Designing a nanobody against Bacillus subtilis frataxin

Target, the iron chaperone frataxin: MDVFSEYLAGIADPFHRERTEEVLTWIKNKYPNLHTEIKWNQPMFTDHGTFIIGFSVSKKHLAVAPEKVTIAHVEDDIVKAGYDYTEQLIRIPWNGPVDYTLLEKMIEFNILDKADCSTFWRK

Starting nanobody: QLQLVESGGGLVQAGGSLRLSCTASGSIRTMGWFRQGPGKEREFVAYIEWSGGTTYYADSVKGRFTISRDNAKNTLYLQMNSLKSEDTAVYYCAALFYNPNGLQIVWGKGTRVTVSS

The target site is mostly helical, with hydrophobic F109, I111 and L112 among charged E104, K105, E108 and D113. Target H73 lies nearby, as do loops carrying Y31 to N33, and A115 and D116.

All structures and binding effects here come from computation rather than experiment. Swaps are always in the nanobody, and each variant is built on and compared with the reference, the best design so far. Numbering is sequential along each chain.

1. Q: Is binding enhanced by swapping E to I at position 49, L to I at 96, Q to K at 104 and I to L at 105? Binder E49 hydrogen-bonds to target H73, L96 rests on target E108 and L112, Q104 grazes target N33, and I105 covers target I111, L112 and A115.
A: No, predicted binding is diminished. No reliable pose emerges, so contacts cannot show which swap is responsible.

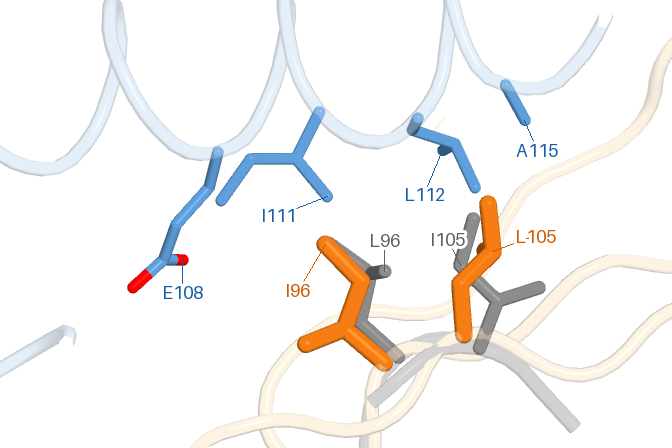
L to I at position 96 and I to L at 105, with old side chains gray, new ones orange, and target E108, I111, L112 and A115 blue. Only one of the repeated predictions is pictured each time, with dashes for its possible hydrogen bonds; the description keeps to bonds found in a majority of the models.

2. Q: Is it beneficial, detrimental or neutral to swap Y to A at position 98, N to S at 99, L to S at 103 and I to L at 105? Binder Y98 brushes the target and N99 has no lasting contact. Binder L103 meets target Y31, N33 and E108, while I105 covers target I111, L112 and A115.
A: Beneficial, by prediction, and all four swaps enter the reference. Binder S103 touches target Y31 and forms a backbone-to-backbone hydrogen bond with target K30. Binder L105 rests on target L112, while A98 and S99 make no lasting contact. Small serine may let the loop settle better, though no swap is isolated.

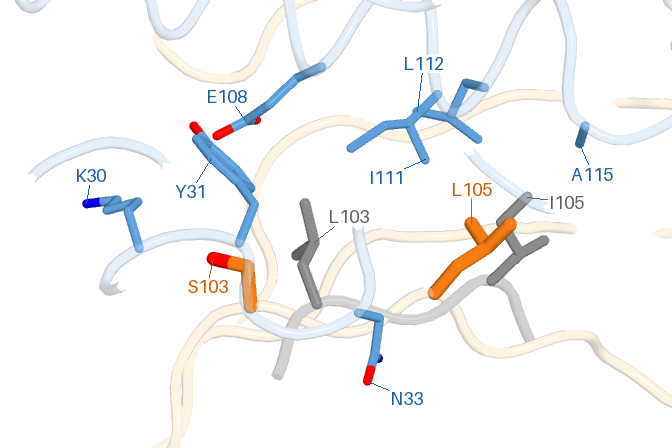
L to S at position 103 and I to L at 105, with target K30, Y31, I111 and L112.

3. Q: In which direction does T to H at position 30 push binding? The threonine hydrogen-bonds to target E108 and leans on target L112.
A: Sharply downward in the prediction, with no dependable pose. The ring is probably too bulky to replace a small hydroxyl-bearing side chain here.

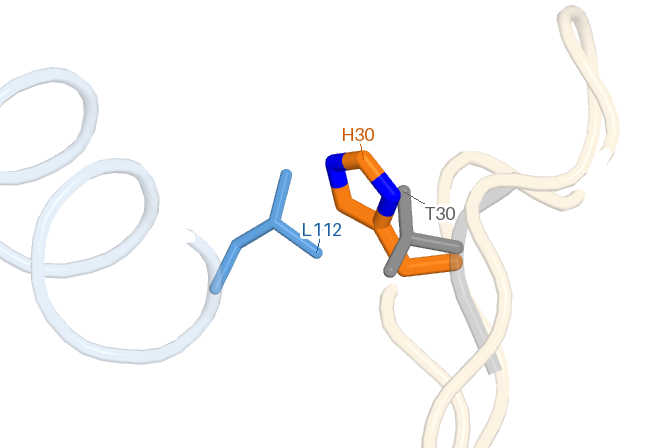
T to H at position 30 beside target L112, with the old binder superimposed.

4. Q: Does the variant with W to H at position 50 lose affinity? The tryptophan lies against target T101 and E104 and hydrogen-bonds to target E108.
A: Yes, much predicted affinity is lost, and the pose is uncertain. Histidine can also donate a hydrogen bond, but may lack the reach and surface to fill this spot.

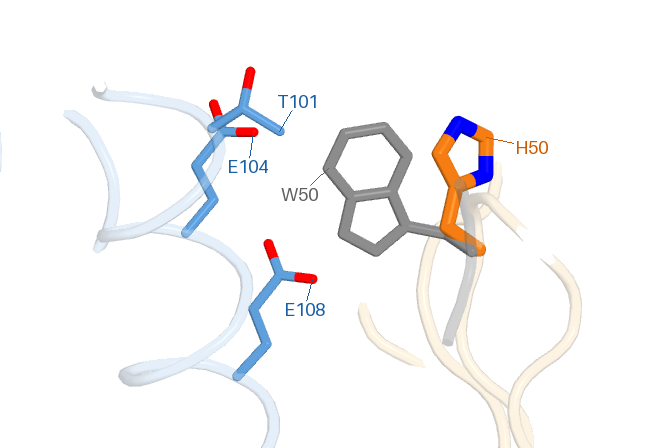
W to H at position 50, with target T101, E104 and E108.

5. Q: What is expected from E to D at position 49, W to R at 50, T to S at 55 and G to N at 102? Binder E49 bonds to target H73 and K105, and W50 meets target T101, E104 and E108. Binder T55 and G102 make little or no contact.
A: Binding is likely much impaired relative to the reference. No trustworthy pose results. Disturbing two neighboring contact residues is a plausible cause, but the swaps cannot be separated.

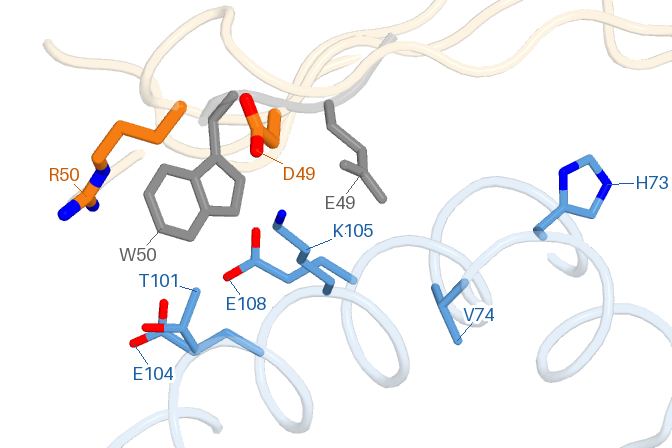
E to D at position 49 and W to R at 50, with target H73, E104, K105 and E108.

6. Q: Does T to S at position 30 tend to improve or spoil binding? The threonine hydrogen-bonds to target E108 and touches target L112.
A: It greatly improves predicted binding and joins the reference. Serine keeps the hydrogen bond, adds a backbone one and nestles against target E108, perhaps because losing a methyl group allows a closer fit. Binder F44, T54 and L96 gain contacts with target D113, H73 and I111 respectively, while binder E49 loses its bond to target H73.

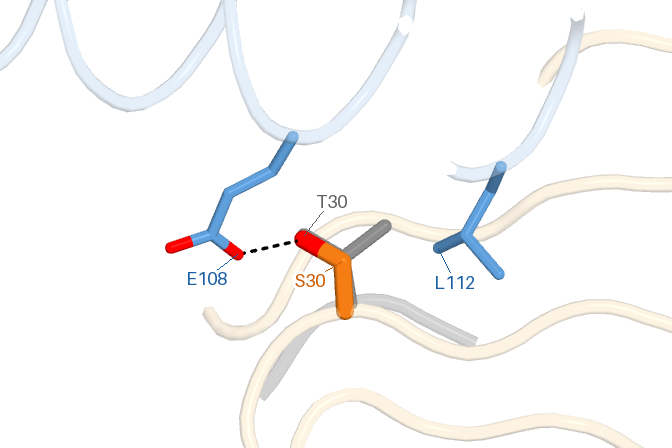
T to S at position 30, with target E108 and L112.

7. Q: Is binding enhanced by E to D at position 49, L to R at 96, N to Y at 101 and G to W at 102? Binder E49 forms a salt bridge with target K105, L96 contacts target E108 and I111, and N101 and G102 skim the area around target P32.
A: No, computed binding is greatly diminished. Binder D49 keeps the bridge, Y101 hydrogen-bonds to target Y31, E104 and E108, and W102 meets target P32 and N33. However, binder R96 turns to target Y31, and binder S30 loses its backbone bond. Putting a charge at a hydrophobic contact may help outweigh the gains.

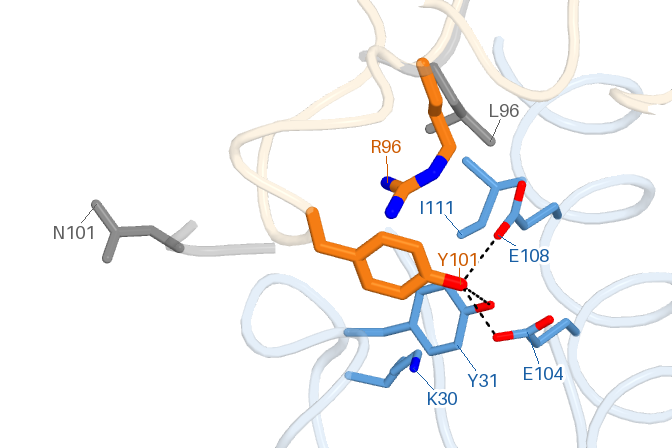
N to Y at position 101 and L to R at 96, with target Y31, E104, E108 and I111 and the old binder superimposed.

8. Q: Is it beneficial, detrimental or neutral to swap M to A at position 31, W to R at 50, T to G at 54 and G to N at 102? Binder W50 spans target E104, K105 and E108, T54 touches target H73, and M31 and G102 make only glancing contacts.
A: Neutral, by prediction, so the reference stands. Binder R50 finds no stable partner, and A31 and G54 only graze the target. New hydrogen bonds may compensate: binder N102 to the backbone of target K30, R29 to target Y31, and E49 to target H73.

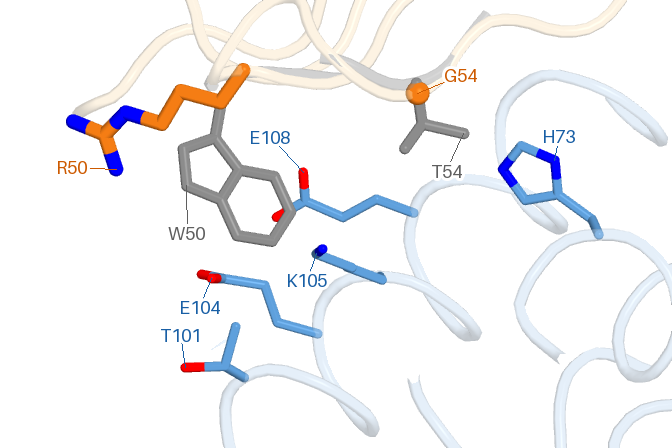
W to R at position 50 and T to G at 54, with target H73, E104, K105 and E108.

9. Q: Which way is binding pushed by M to I at position 31, Y to L at 47, Y to M at 56 and S to Y at 103? Binder M31 brushes target L112, Y47 covers target H73, F109 and L112, Y56 touches target F109, and S103 holds target K30 and Y31.
A: Predicted binding stays about level, and the swaps are not kept. The pose shifts: binder L47 retains target F109 and L112, M56 adds target H73, V74 and K105, and Y103 meets target Y31, N33 and I111. Binder R29 loses its bridge to target E104, so gains and losses may cancel.

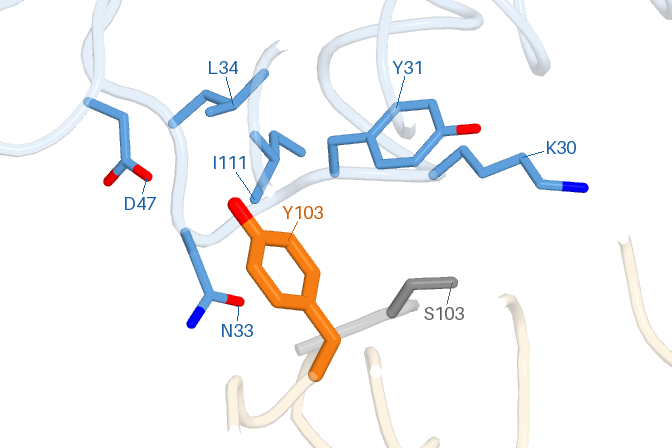
S to Y at position 103, with target K30, Y31, N33 and I111.

10. Q: Does the variant with R to S at position 29 lose affinity? The arginine forms salt bridges with target E104 and E108 but sits near positively charged target K30.
A: No, modelled affinity is roughly preserved, and the reference stays. Serine hydrogen-bonds to target E108, which, along with reduced repulsion, may offset the lost bridges.

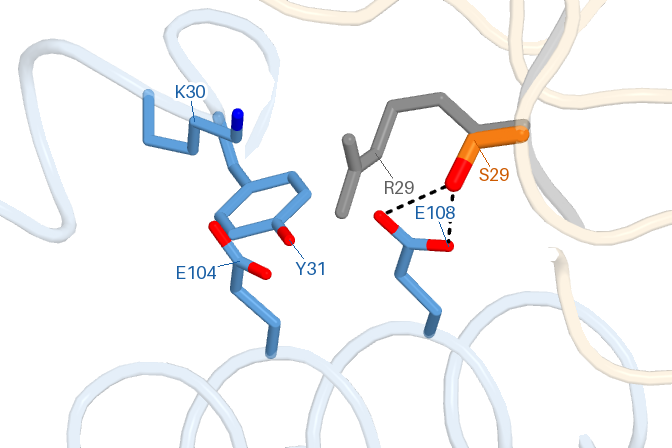
R to S at position 29, with target K30, E104 and E108.

11. Q: What is expected from E to I at position 49? The glutamate lies against target K105 and pairs with its charge.
A: Binding is likely severely impaired, and the nanobody cannot be placed reliably. Isoleucine cannot form a salt bridge, which probably accounts for the drop.

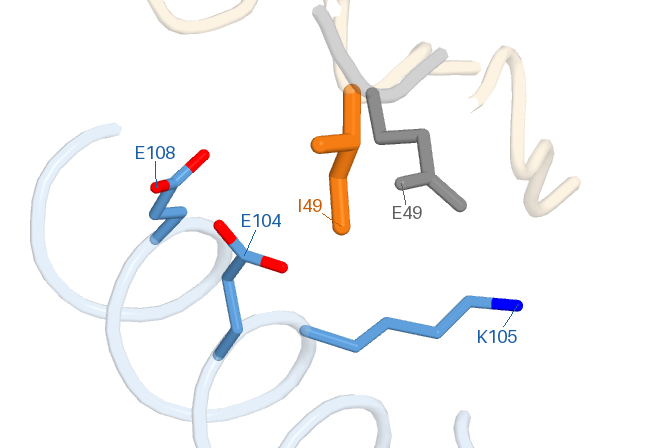
E to I at position 49, with target E104, K105 and E108 and the old binder superimposed.

12. Q: Does W to S at position 50 tend to improve or spoil binding? The ring lies across target E104, K105 and E108.
A: It badly spoils predicted binding. Serine makes no lasting contact, binder S30 loses its backbone bond to target E108, and binder F34 leaves target L112. The ring seems to support neighboring contacts too.

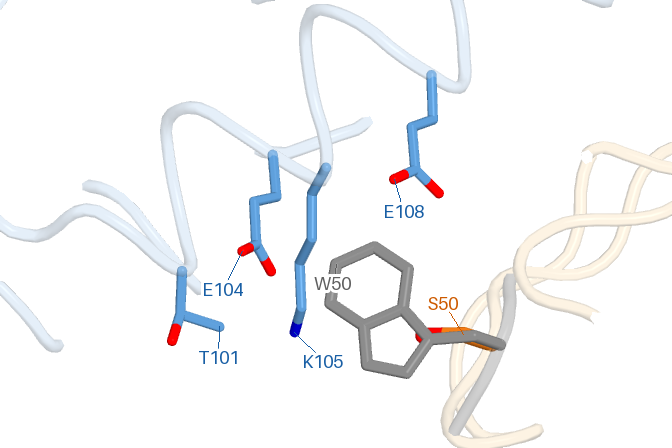
W to S at position 50, with target E104, K105 and E108.

13. Q: Is binding enhanced by W to G at position 50, where the ring covers target E104, K105 and E108?
A: No, modelled binding is heavily diminished. Glycine has no steady partner, and the same binder S30 and F34 contacts disappear. New hydrogen bonds from binder Y47 and E49 apparently cannot replace the lost packing.

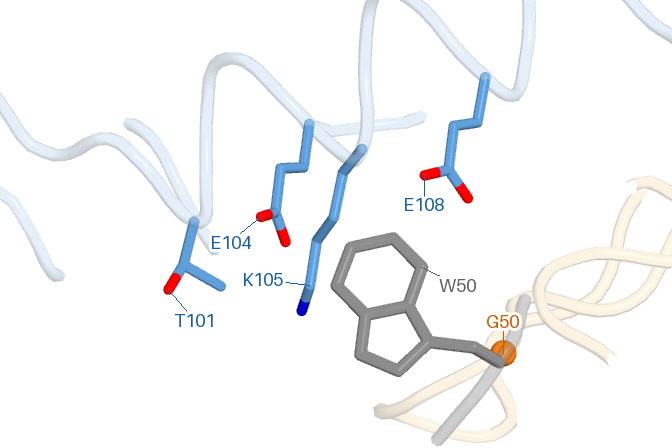
W to G at position 50, with target E104, K105 and E108.

14. Q: Which label fits Y to W at position 56: beneficial, detrimental or neutral? The tyrosine rests on target F109.
A: Neutral in the prediction, so tyrosine stays. Tryptophan also reaches target V69 and H73, but binder T54 loses target H73 and binder L96 loses target I111, possibly an even trade.

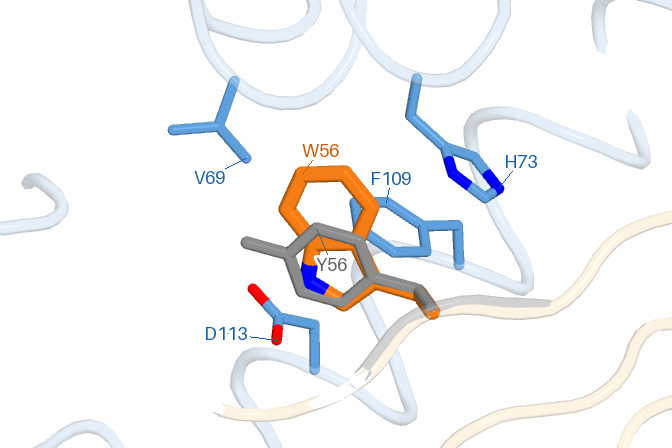
Y to W at position 56, with target V69, H73 and F109.

15. Q: In which direction does L to I at position 96 push binding? The leucine contacts target E108 and I111.
A: Upward, as computed, and the swap joins the reference. Isoleucine keeps both contacts and adds target L112. Branching nearer the backbone may suit this hydrophobic patch, a benefit perhaps masked by the other swaps in variant 1.

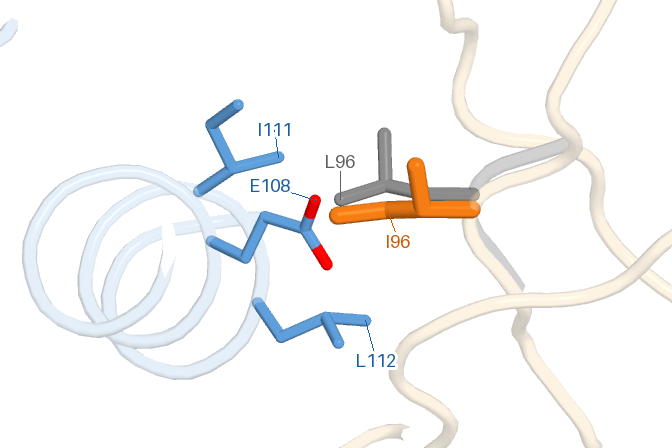
L to I at position 96, with target E108, I111 and L112.

16. Q: Does the updated reference lose affinity with E to I at position 49? The glutamate still bridges to target K105.
A: Yes, predicted affinity falls steeply. The nanobody adopts a different pose, with isoleucine against target A115 and D116, suggesting that the salt bridge helps set its orientation.

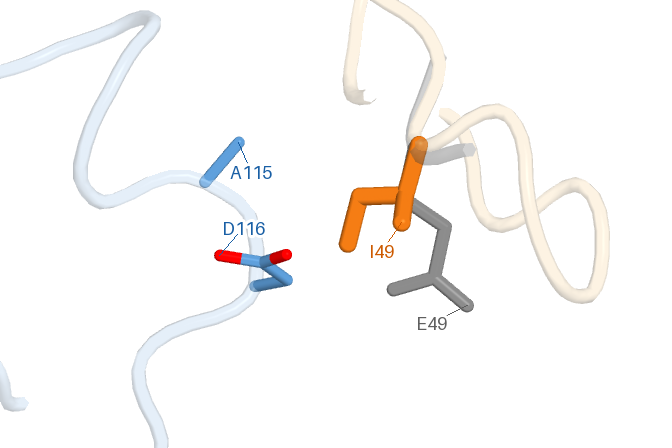
E to I at position 49, with target A115 and D116 and the old binder superimposed.

The best design carries S30, I96, A98, S99, S103 and L105 from variants 2, 6 and 15. It is predicted to bind far better than the start, with a confidently modelled interface.

Final nanobody: QLQLVESGGGLVQAGGSLRLSCTASGSIRSMGWFRQGPGKEREFVAYIEWSGGTTYYADSVKGRFTISRDNAKNTLYLQMNSLKSEDTAVYYCAAIFASPNGSQLVWGKGTRVTVSS

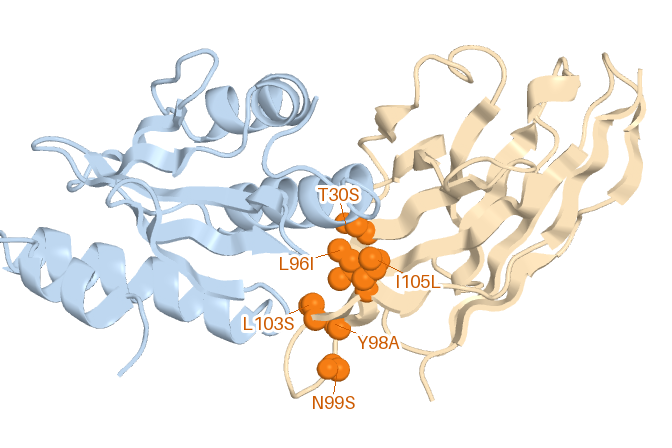
The final complex, with the target pale blue, the binder pale orange and side chains that differ from the start as orange spheres.

The predictions favor a binder that grips the target helix from E104 to L112. They prefer small serine at binder position 30 to hydrogen-bond with target E108, glutamate at 49 to pair with target K105, and broad tryptophan at 50 to lie across the helix. Isoleucine at 96, alongside binder F34, Y47 and L105, covers the hydrophobic patch around target L112. At the edges, binder S103 bonds to the backbone of target K30, and binder R42 pairs with target D116.

Binder positions 29 and 56 appear more tolerant. The predictions disfavor bulky histidine at 30, hydrophobic isoleucine at 49, and shrinking residue 50 on its own. Extra contacts bring no predicted gain in the variants that trade away the backbone bond between binder S30 and target E108.